Designing a minibinder against a Rhodopila globiformis nucleotidyltransferase domain

The target is a polymerase beta nucleotidyltransferase domain-containing protein from Rhodopila globiformis. The site is a mostly helical patch with a nonpolar middle, flanked by arginines.

Target sequence: MGSSAELLQRFRRDAERLYPVRLDRAILFGSRARGDAREDSDWDIALFIADFDRGRESRPLNFLCADYRLRGLKVSAIGLPTNRHGVDPGLLKHIDHDGVSL

Starting binder, 79 residues: HLPQDARIFLEYLEPVQRAVRRRDKGKAYIELGQLEAMIDAIEKRRREEGPEGMEWYEEYVLGGRTAEVIRAARELIRQ

Backbone model:
């Protein structure tokens, strides 16, 4: 089993394959990015995807997250449009303040 | 004690159930999508690795509680 860093990079590559050419950035945020996570804390990931429609396009990402969770990495990923339209400002604040590029 | 995978599954099931109880259509829509994707992932793993060690699957994934929660969520979302 690879390190968490290796698994996160694999997750990023898998996410890029789900949304070819459209994935702009993958940002780790939350307690894992801040360094104050517990062992059972989620790996909170924001994926900025061009023209992403969360209501219509989340299924492949939800499946990827579920697959990683069953393999022992508690990924909690959310897809977001790159232009940030309709995104909760509080969520963006956390991503912008704490986020680390994958 | 519940197996680890059953605990993971319940983490997906319980939010759907809460959204239904609160009649929160938006939350139910999002959480049901995540639960359905988890079921798909479990089914894929079950097909690829076989049913060994998956006795919890029939109790929790195929169980009446899960079926009722999904049915109720779909009904709520349609309203």
């Amino acid at each position: 089993m690879g390190s968490s860093a290796e698994l996160l990079q694999r997750f990023r590559r898998d996410a890029e394959r789900l949304y070819p050419v459209r994935l702009d950035r993958a940002i780790l945020f939350g307690s894992r990015a801040r360094g104050d996570a517990r062992e059972d804390s989620d790996w909170d990931i924001a994926l900025f995807i061009a023209d992403f429609d969360r209501g219509r396009e989340s299924r492949p990402l939800n499946f990827l997250c579920a697959d990683y969770r069953l393999r022992g990495l508690k990924v909690s990923a959310i897809g977001l449009p790159t232009n940030r339209h309709g995104v909760d400002p509080g969520l963006l604040k956390h991503i912008d303040h704490d986020g680390v590029s994958l | 004690h519940l197996p680890q995978d059953a605990r993971i599954f319940l983490e997906y099931l319980e939010p759907v159930q809460r959204a239904v109880r609160r009649r929160d259509k938006g939350k139910a829509y999002i959480e049901l999508g995540q639960l359905e994707a988890m079921i798909d992932a479990i089914e894929k793993r079950r097909r690829e690795e076989g049913p060994e060690g998956m006795e919890w699957y029939e109790e929790y994934v195929l169980g009446g509680r899960t079926a009722e929660v999904i049915r109720a969520a779909r009904e709520l979302i349609r309203q």

The structures and outcomes here all come from a prediction model, not from measurement, so real binding may differ.

At the start, the binder's second helix lays A37, M38, A41, I42 and K44 across a surface formed by target N62, F63, A66 and L70. Binder D40 and E11 form salt bridges with target R59 and R69, respectively, while binder Y29 and R45 hydrogen-bond to the target backbone. Mutations are always in the binder. Each variant is built on and compared with the reference, the best design so far.

Q34->K/R45->A is computed to be strongly unfavorable. Binder Q34 only grazes target N62, whereas R45 hydrogen-bonds to the backbone of target L70, which an alanine side chain cannot do. The model finds no reliable binding mode, and this pair alone cannot assign the blame.

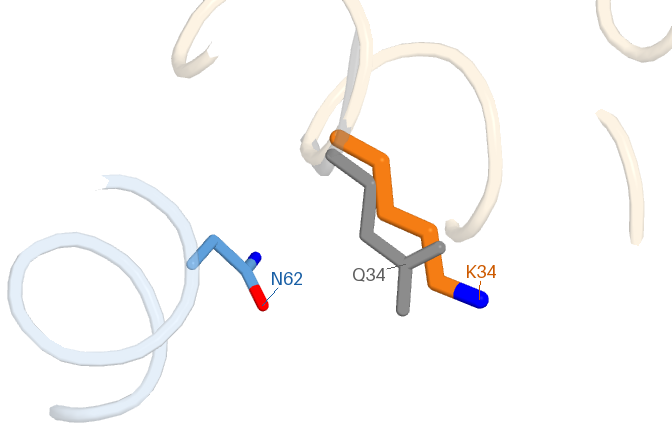
Q34->K near target N62, with the old side chain in gray, the new one in orange and target residues in blue. Only one of the repeated predictions is pictured each time, with dashes for its possible hydrogen bonds; a bond that most other predictions lack is treated as absent in the text.

A37->H/D40->W scores far below the reference, with no trustworthy placement on the target. Binder A37 sits against target N62 and F63, and D40 pairs with target R59. Histidine may crowd a close approach, and tryptophan trades the negative charge for more bulk.

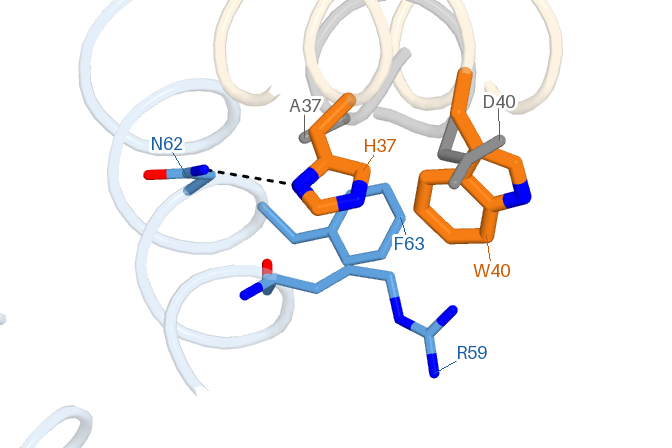
A37->H/D40->W with target R59, N62 and F63.

With I8->L/E11->R, the modelled interface deteriorates sharply and the docking becomes uncertain. Binder I8 only brushes target R69 and L70, but E11 forms a salt bridge with R69. Putting one arginine opposite another is a plausible cause, though the leucine may contribute.

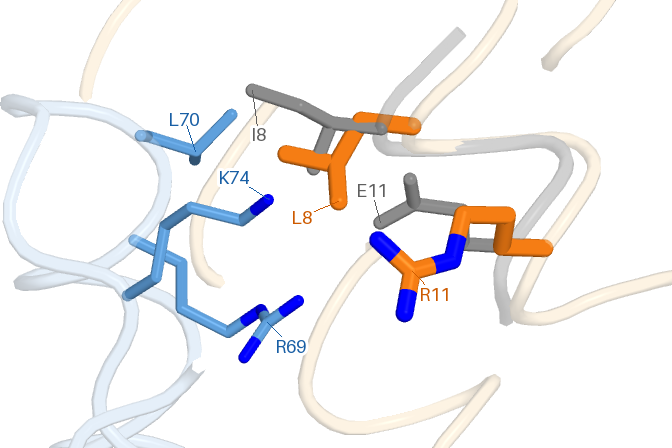
I8->L/E11->R with target R69, L70 and K74.

Q4->P/I42->L scores above the reference and replaces it. Binder position 4 has no lasting target contact either way. L42 rests on target L70 as isoleucine did, and binder D5 now joins it. Leucine may fit this spot better, while proline is often comfortable at the start of a helix, so either could be helping.

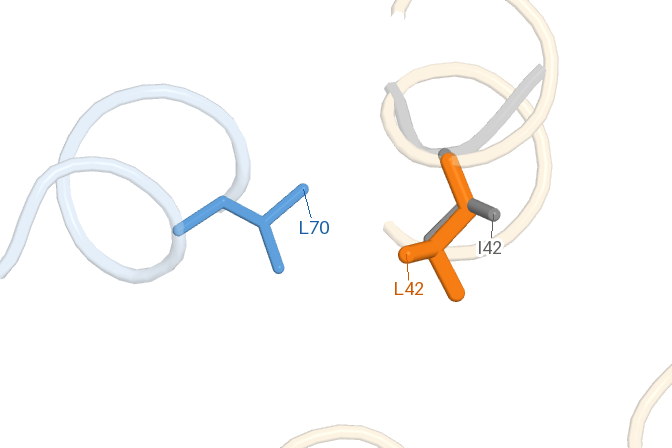
I42->L beside target L70.

L42->V is computed to be very unfavorable. Valine still touches target L70, but binder D5, I8 and R45 all stop packing against that residue. This single change suggests that leucine's extra reach seats the surrounding cluster in a way that a shorter, beta-branched side chain cannot.

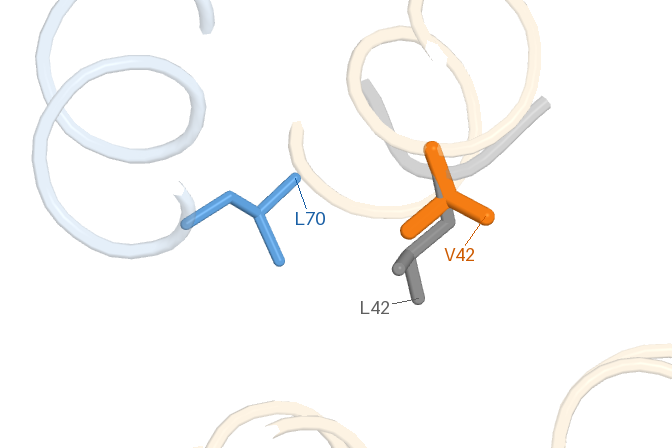
L42->V beside target L70.

A41->E falls far below the reference, leaving no dependable model of the complex. Binder A41 nestles against target F63 and A66. Glutamate probably forces both bulk and a poorly solvated charge into that nonpolar contact, with the acidic target D67 nearby.

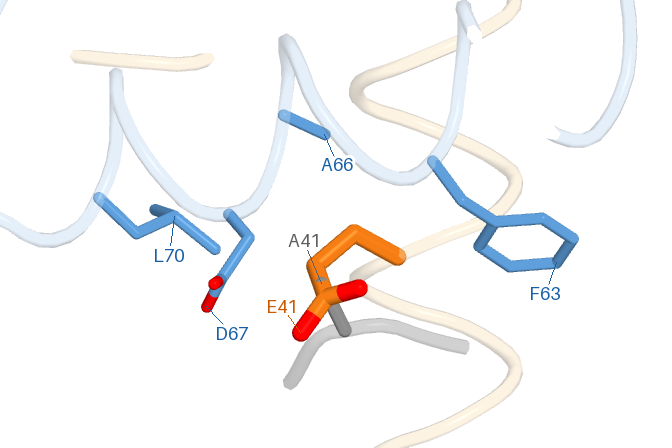
A41->E with target F63, A66, D67 and L70.

For Q34->Y/A41->F, the modelled interface deteriorates badly, again without a credible binding mode. Binder Q34 is marginal, next to target N62, while A41 is central. Phenylalanine would suit target F63 and A66 chemically, so lack of room is a reasonable guess, although the tyrosine confounds it.

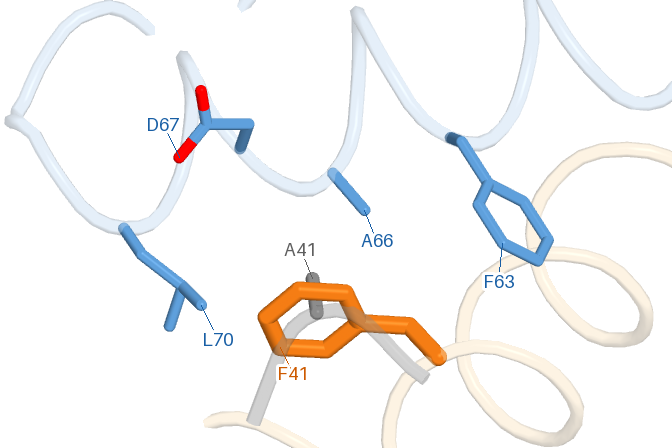
A41->F with target F63, A66, D67 and L70.

E11->S/G33->F scores much lower than the reference and cannot be placed with confidence. Serine gives up the salt bridge to target R69. Binder G33 skims target N62, and a phenyl ring there may hold the helices apart.

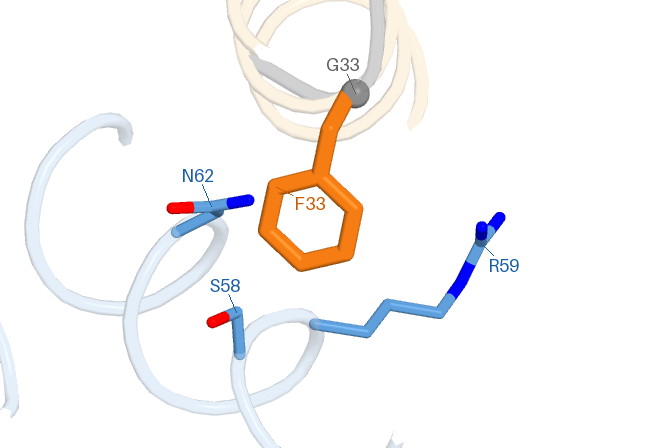
G33->F, overlaid on the reference pose, with target S58, R59 and N62.

A37->G/D40->E is computed to be favorable, and both mutations are carried forward. Binder E40 keeps the salt bridge to target R59 and the packing on F63. G37 touches the target more lightly than alanine did, yet the backbone of binder G33 gains a hydrogen bond to target N62. Losing the methyl group may let the helix settle closer, or the longer acid may pair more comfortably.

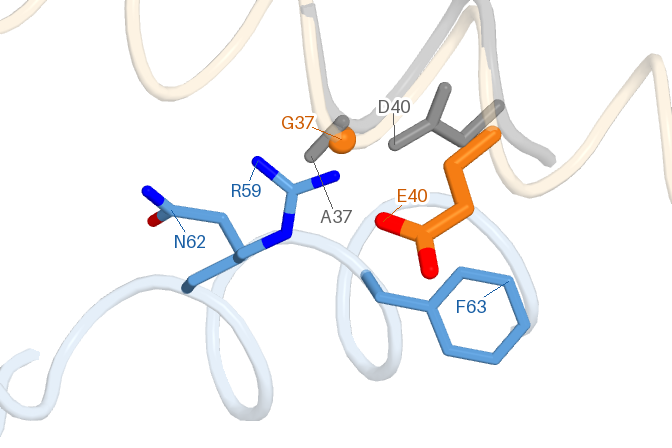
A37->G/D40->E with target R59, N62 and F63.

Y29->T/A41->P comes out far below the reference, with no convincing docked structure. Binder Y29 makes only slight contact with target G55 in this reference, and threonine has less reach. Proline is likely to distort the binder helix just where it meets target F63 and A66.

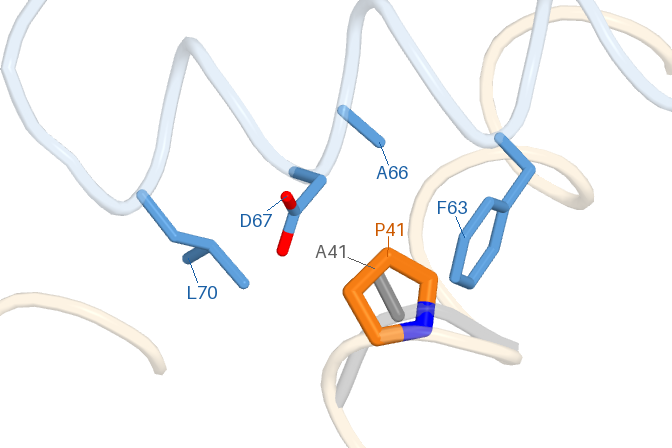
A41->P, overlaid on the reference pose, with target F63, A66, D67 and L70.

With Q34->K alone, the modelled interface improves, giving a new reference. Lysine grazes target N62 just as glutamine did, so the contacts do not explain the gain. The result points toward R45->A as the problem in the earlier pair, although the background has since changed.

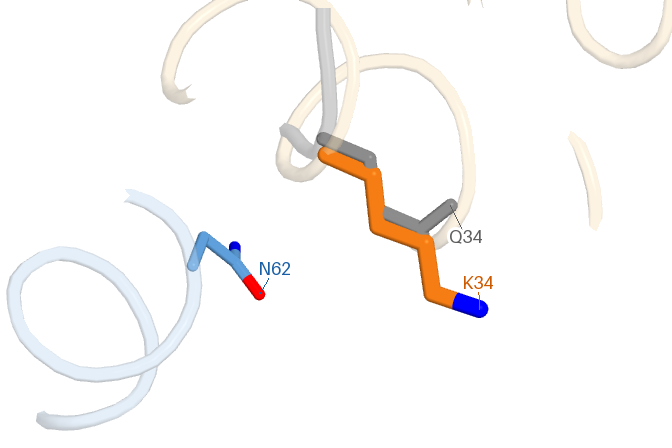
Q34->K near target N62.

A41->V/R45->L is computed to be highly unfavorable. Valine still lies on target F63 and A66, but L45 loses arginine's packing and backbone hydrogen bond at target L70. At target R69, binder Y12 gains packing while I8 loses it. Both the extra bulk at 41 and the missing arginine fit earlier results, so neither can be singled out.

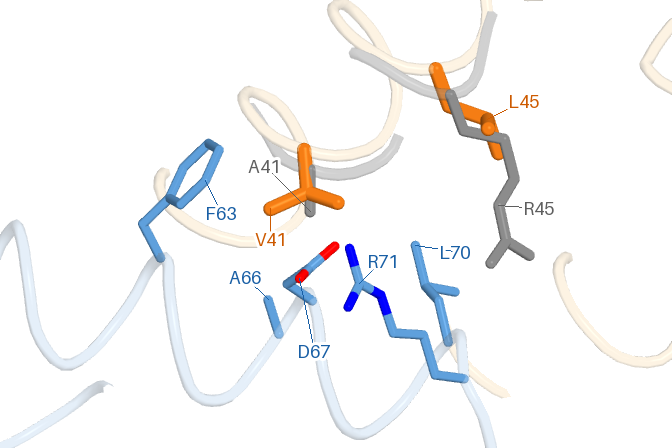
A41->V/R45->L with target F63, A66, D67, L70 and R71.

D5->K scores about level with the reference and is not kept. Either residue packs on target L70, suggesting that charge matters little here. Binder R45 swaps its backbone hydrogen bond for a salt bridge with target D67, while coming close to the like-charged target R71. That particular hydrogen bond therefore seems replaceable.

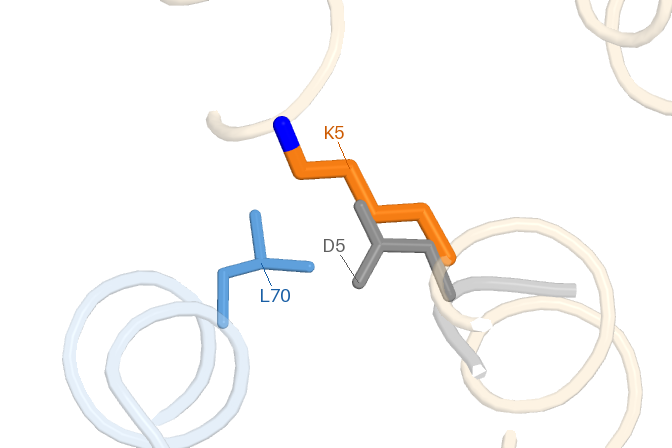
D5->K beside target L70.

I30->D/E68->R is computed to be roughly neutral, so the reference stands. Binder D30 turns a glancing contact with target R54 into a salt bridge, and position 68, in the binder's fourth helix, has no steady contact either way. An ion pair at the rim may gain little over solvation by water, or the two mutations may offset each other.

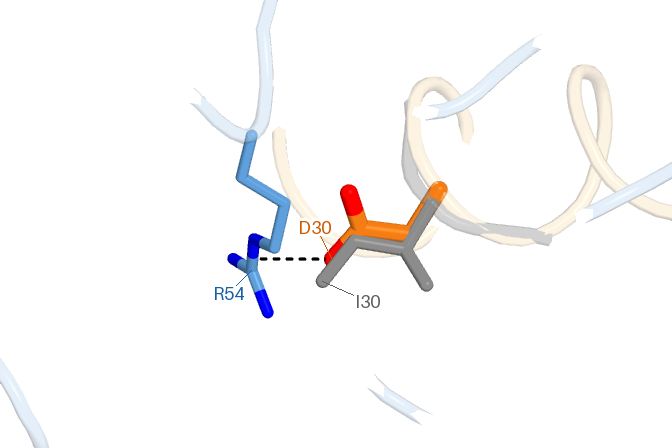
I30->D beside target R54.

Q17->E/K44->R leaves the modelled interface about as good as before, and neither is adopted. Binder position 17 makes no consistent target contact. R44 lies on target F63 as lysine did, without the close approach to target R71, and binder Y12 gains packing on target R69. Either long, basic side chain appears able to cover the ring.

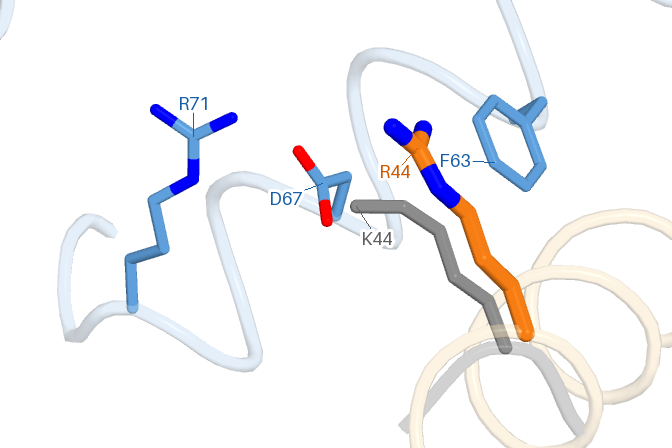
K44->R with target F63, D67 and R71.

Y12->W/M38->V scores far below the reference, and the model cannot settle on a binding mode. Binder Y12 lightly touches target C65, A66 and R69, while M38 spans target A66, R69 and L70. Valine probably cannot match methionine's flexible reach, and tryptophan may be too large for its neighbors.

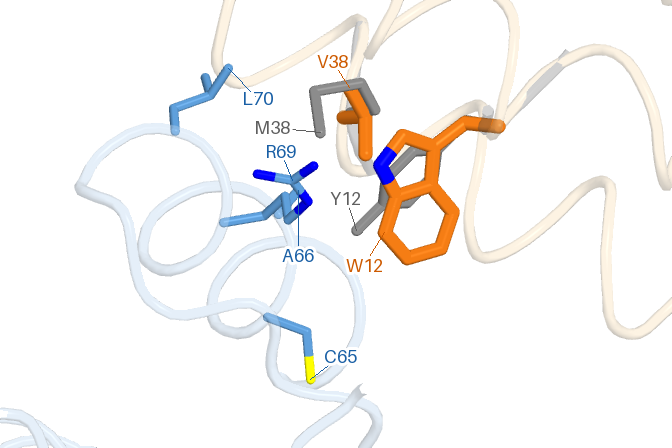
Y12->W/M38->V, overlaid on the reference pose, with target C65, A66, R69 and L70.

Under Y12->I/K34->Q, the modelled interface deteriorates greatly. Both residues gain contacts, I12 packing on target R69 and Q34 hydrogen-bonding to target S76. However, binder E11 loses its salt bridge to R69, and binder R45 its hydrogen bond to target L70. The pair also undoes the favorable lysine, so isoleucine cannot take all the blame. New local contacts can accompany a poorer fit overall.

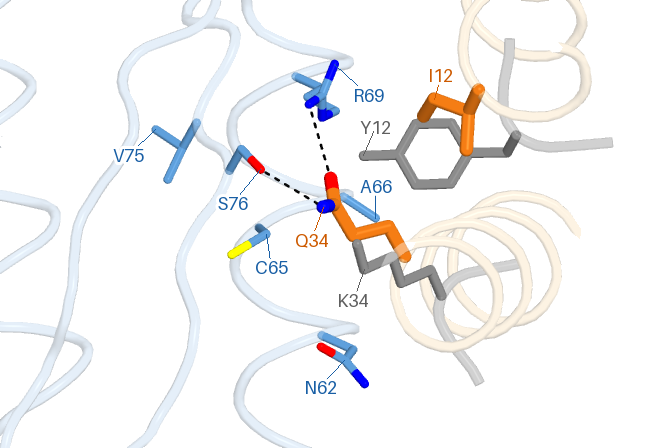
Y12->I/K34->Q with target N62, C65, A66, R69, V75 and S76.

G33->N/L42->H is computed to be severely unfavorable, with no reliable complex. Asparagine adds a side chain where the binder backbone hydrogen-bonds to target N62, and histidine puts a polar ring against target L70. Either could spoil the close fit.

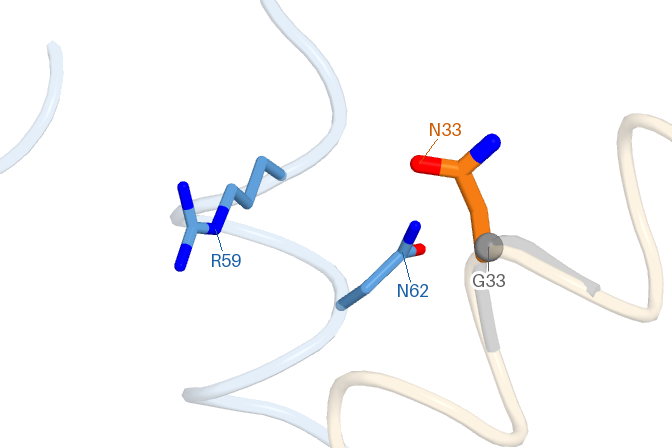
G33->N, overlaid on the reference pose, with target R59 and N62.

E52->K scores below the reference and is dropped. This binder loop position has no persistent target contact before or after, so the contacts offer no explanation. Adding positive charge against an arginine-rich site is one possibility, but the lysines tolerated at binder positions 5 and 34 argue against a simple charge rule.

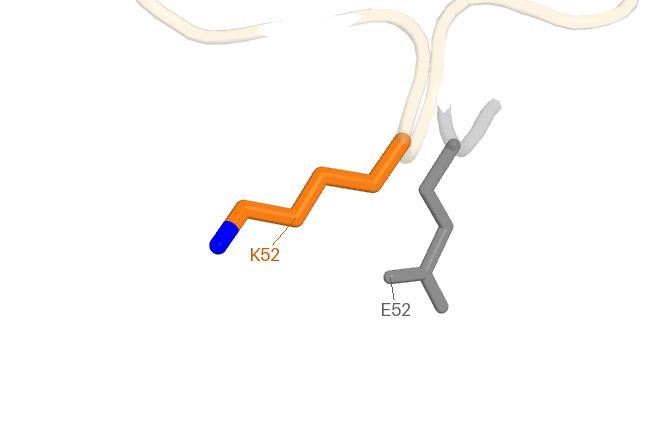
E52->K, with no target residue near enough to be drawn.

The best design overall carries Q4->P/Q34->K/A37->G/D40->E/I42->L. It scores far above the start, and its interface is predicted with confidence.

Final sequence: HLPPDARIFLEYLEPVQRAVRRRDKGKAYIELGKLEGMIEALEKRRREEGPEGMEWYEEYVLGGRTAEVIRAARELIRQ

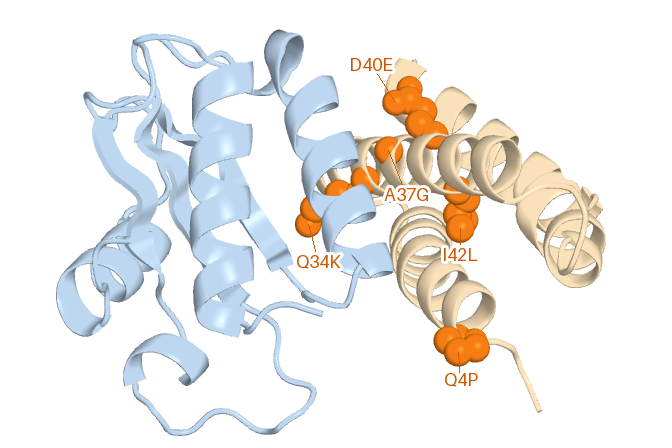
The final complex, with the target in pale blue, the binder in pale orange and side chains that differ from the start as orange spheres.

The predictions favor a binder helix lying close against target N62, F63 and A66, with very small residues facing them: glycine at binder positions 33 and 37, and alanine at 41. Target L70 is best covered by leucine at 42, with M38, I8, D5 and R45 around it. The flanking target arginines are matched by acids, binder E11 for R69 and E40 for R59. A long, basic side chain suits binder position 44, over target F63. Binder Y29 can hydrogen-bond to the backbone of target G55, and lysine is preferred to glutamine at 34 for reasons the contacts leave open.

The changes to avoid, going by the predictions, are bulk at binder positions 33, 37 and 41, charge or proline at 41, shorter side chains at 38 and 42, and loss of E11, the acid at 40 or R45. Much of that evidence comes from paired mutations, and the clearest single-mutation warnings are A41->E and L42->V. An extra salt bridge at the rim is not enough by itself to expect a gain, and even a loop residue without target contacts can affect the predicted result.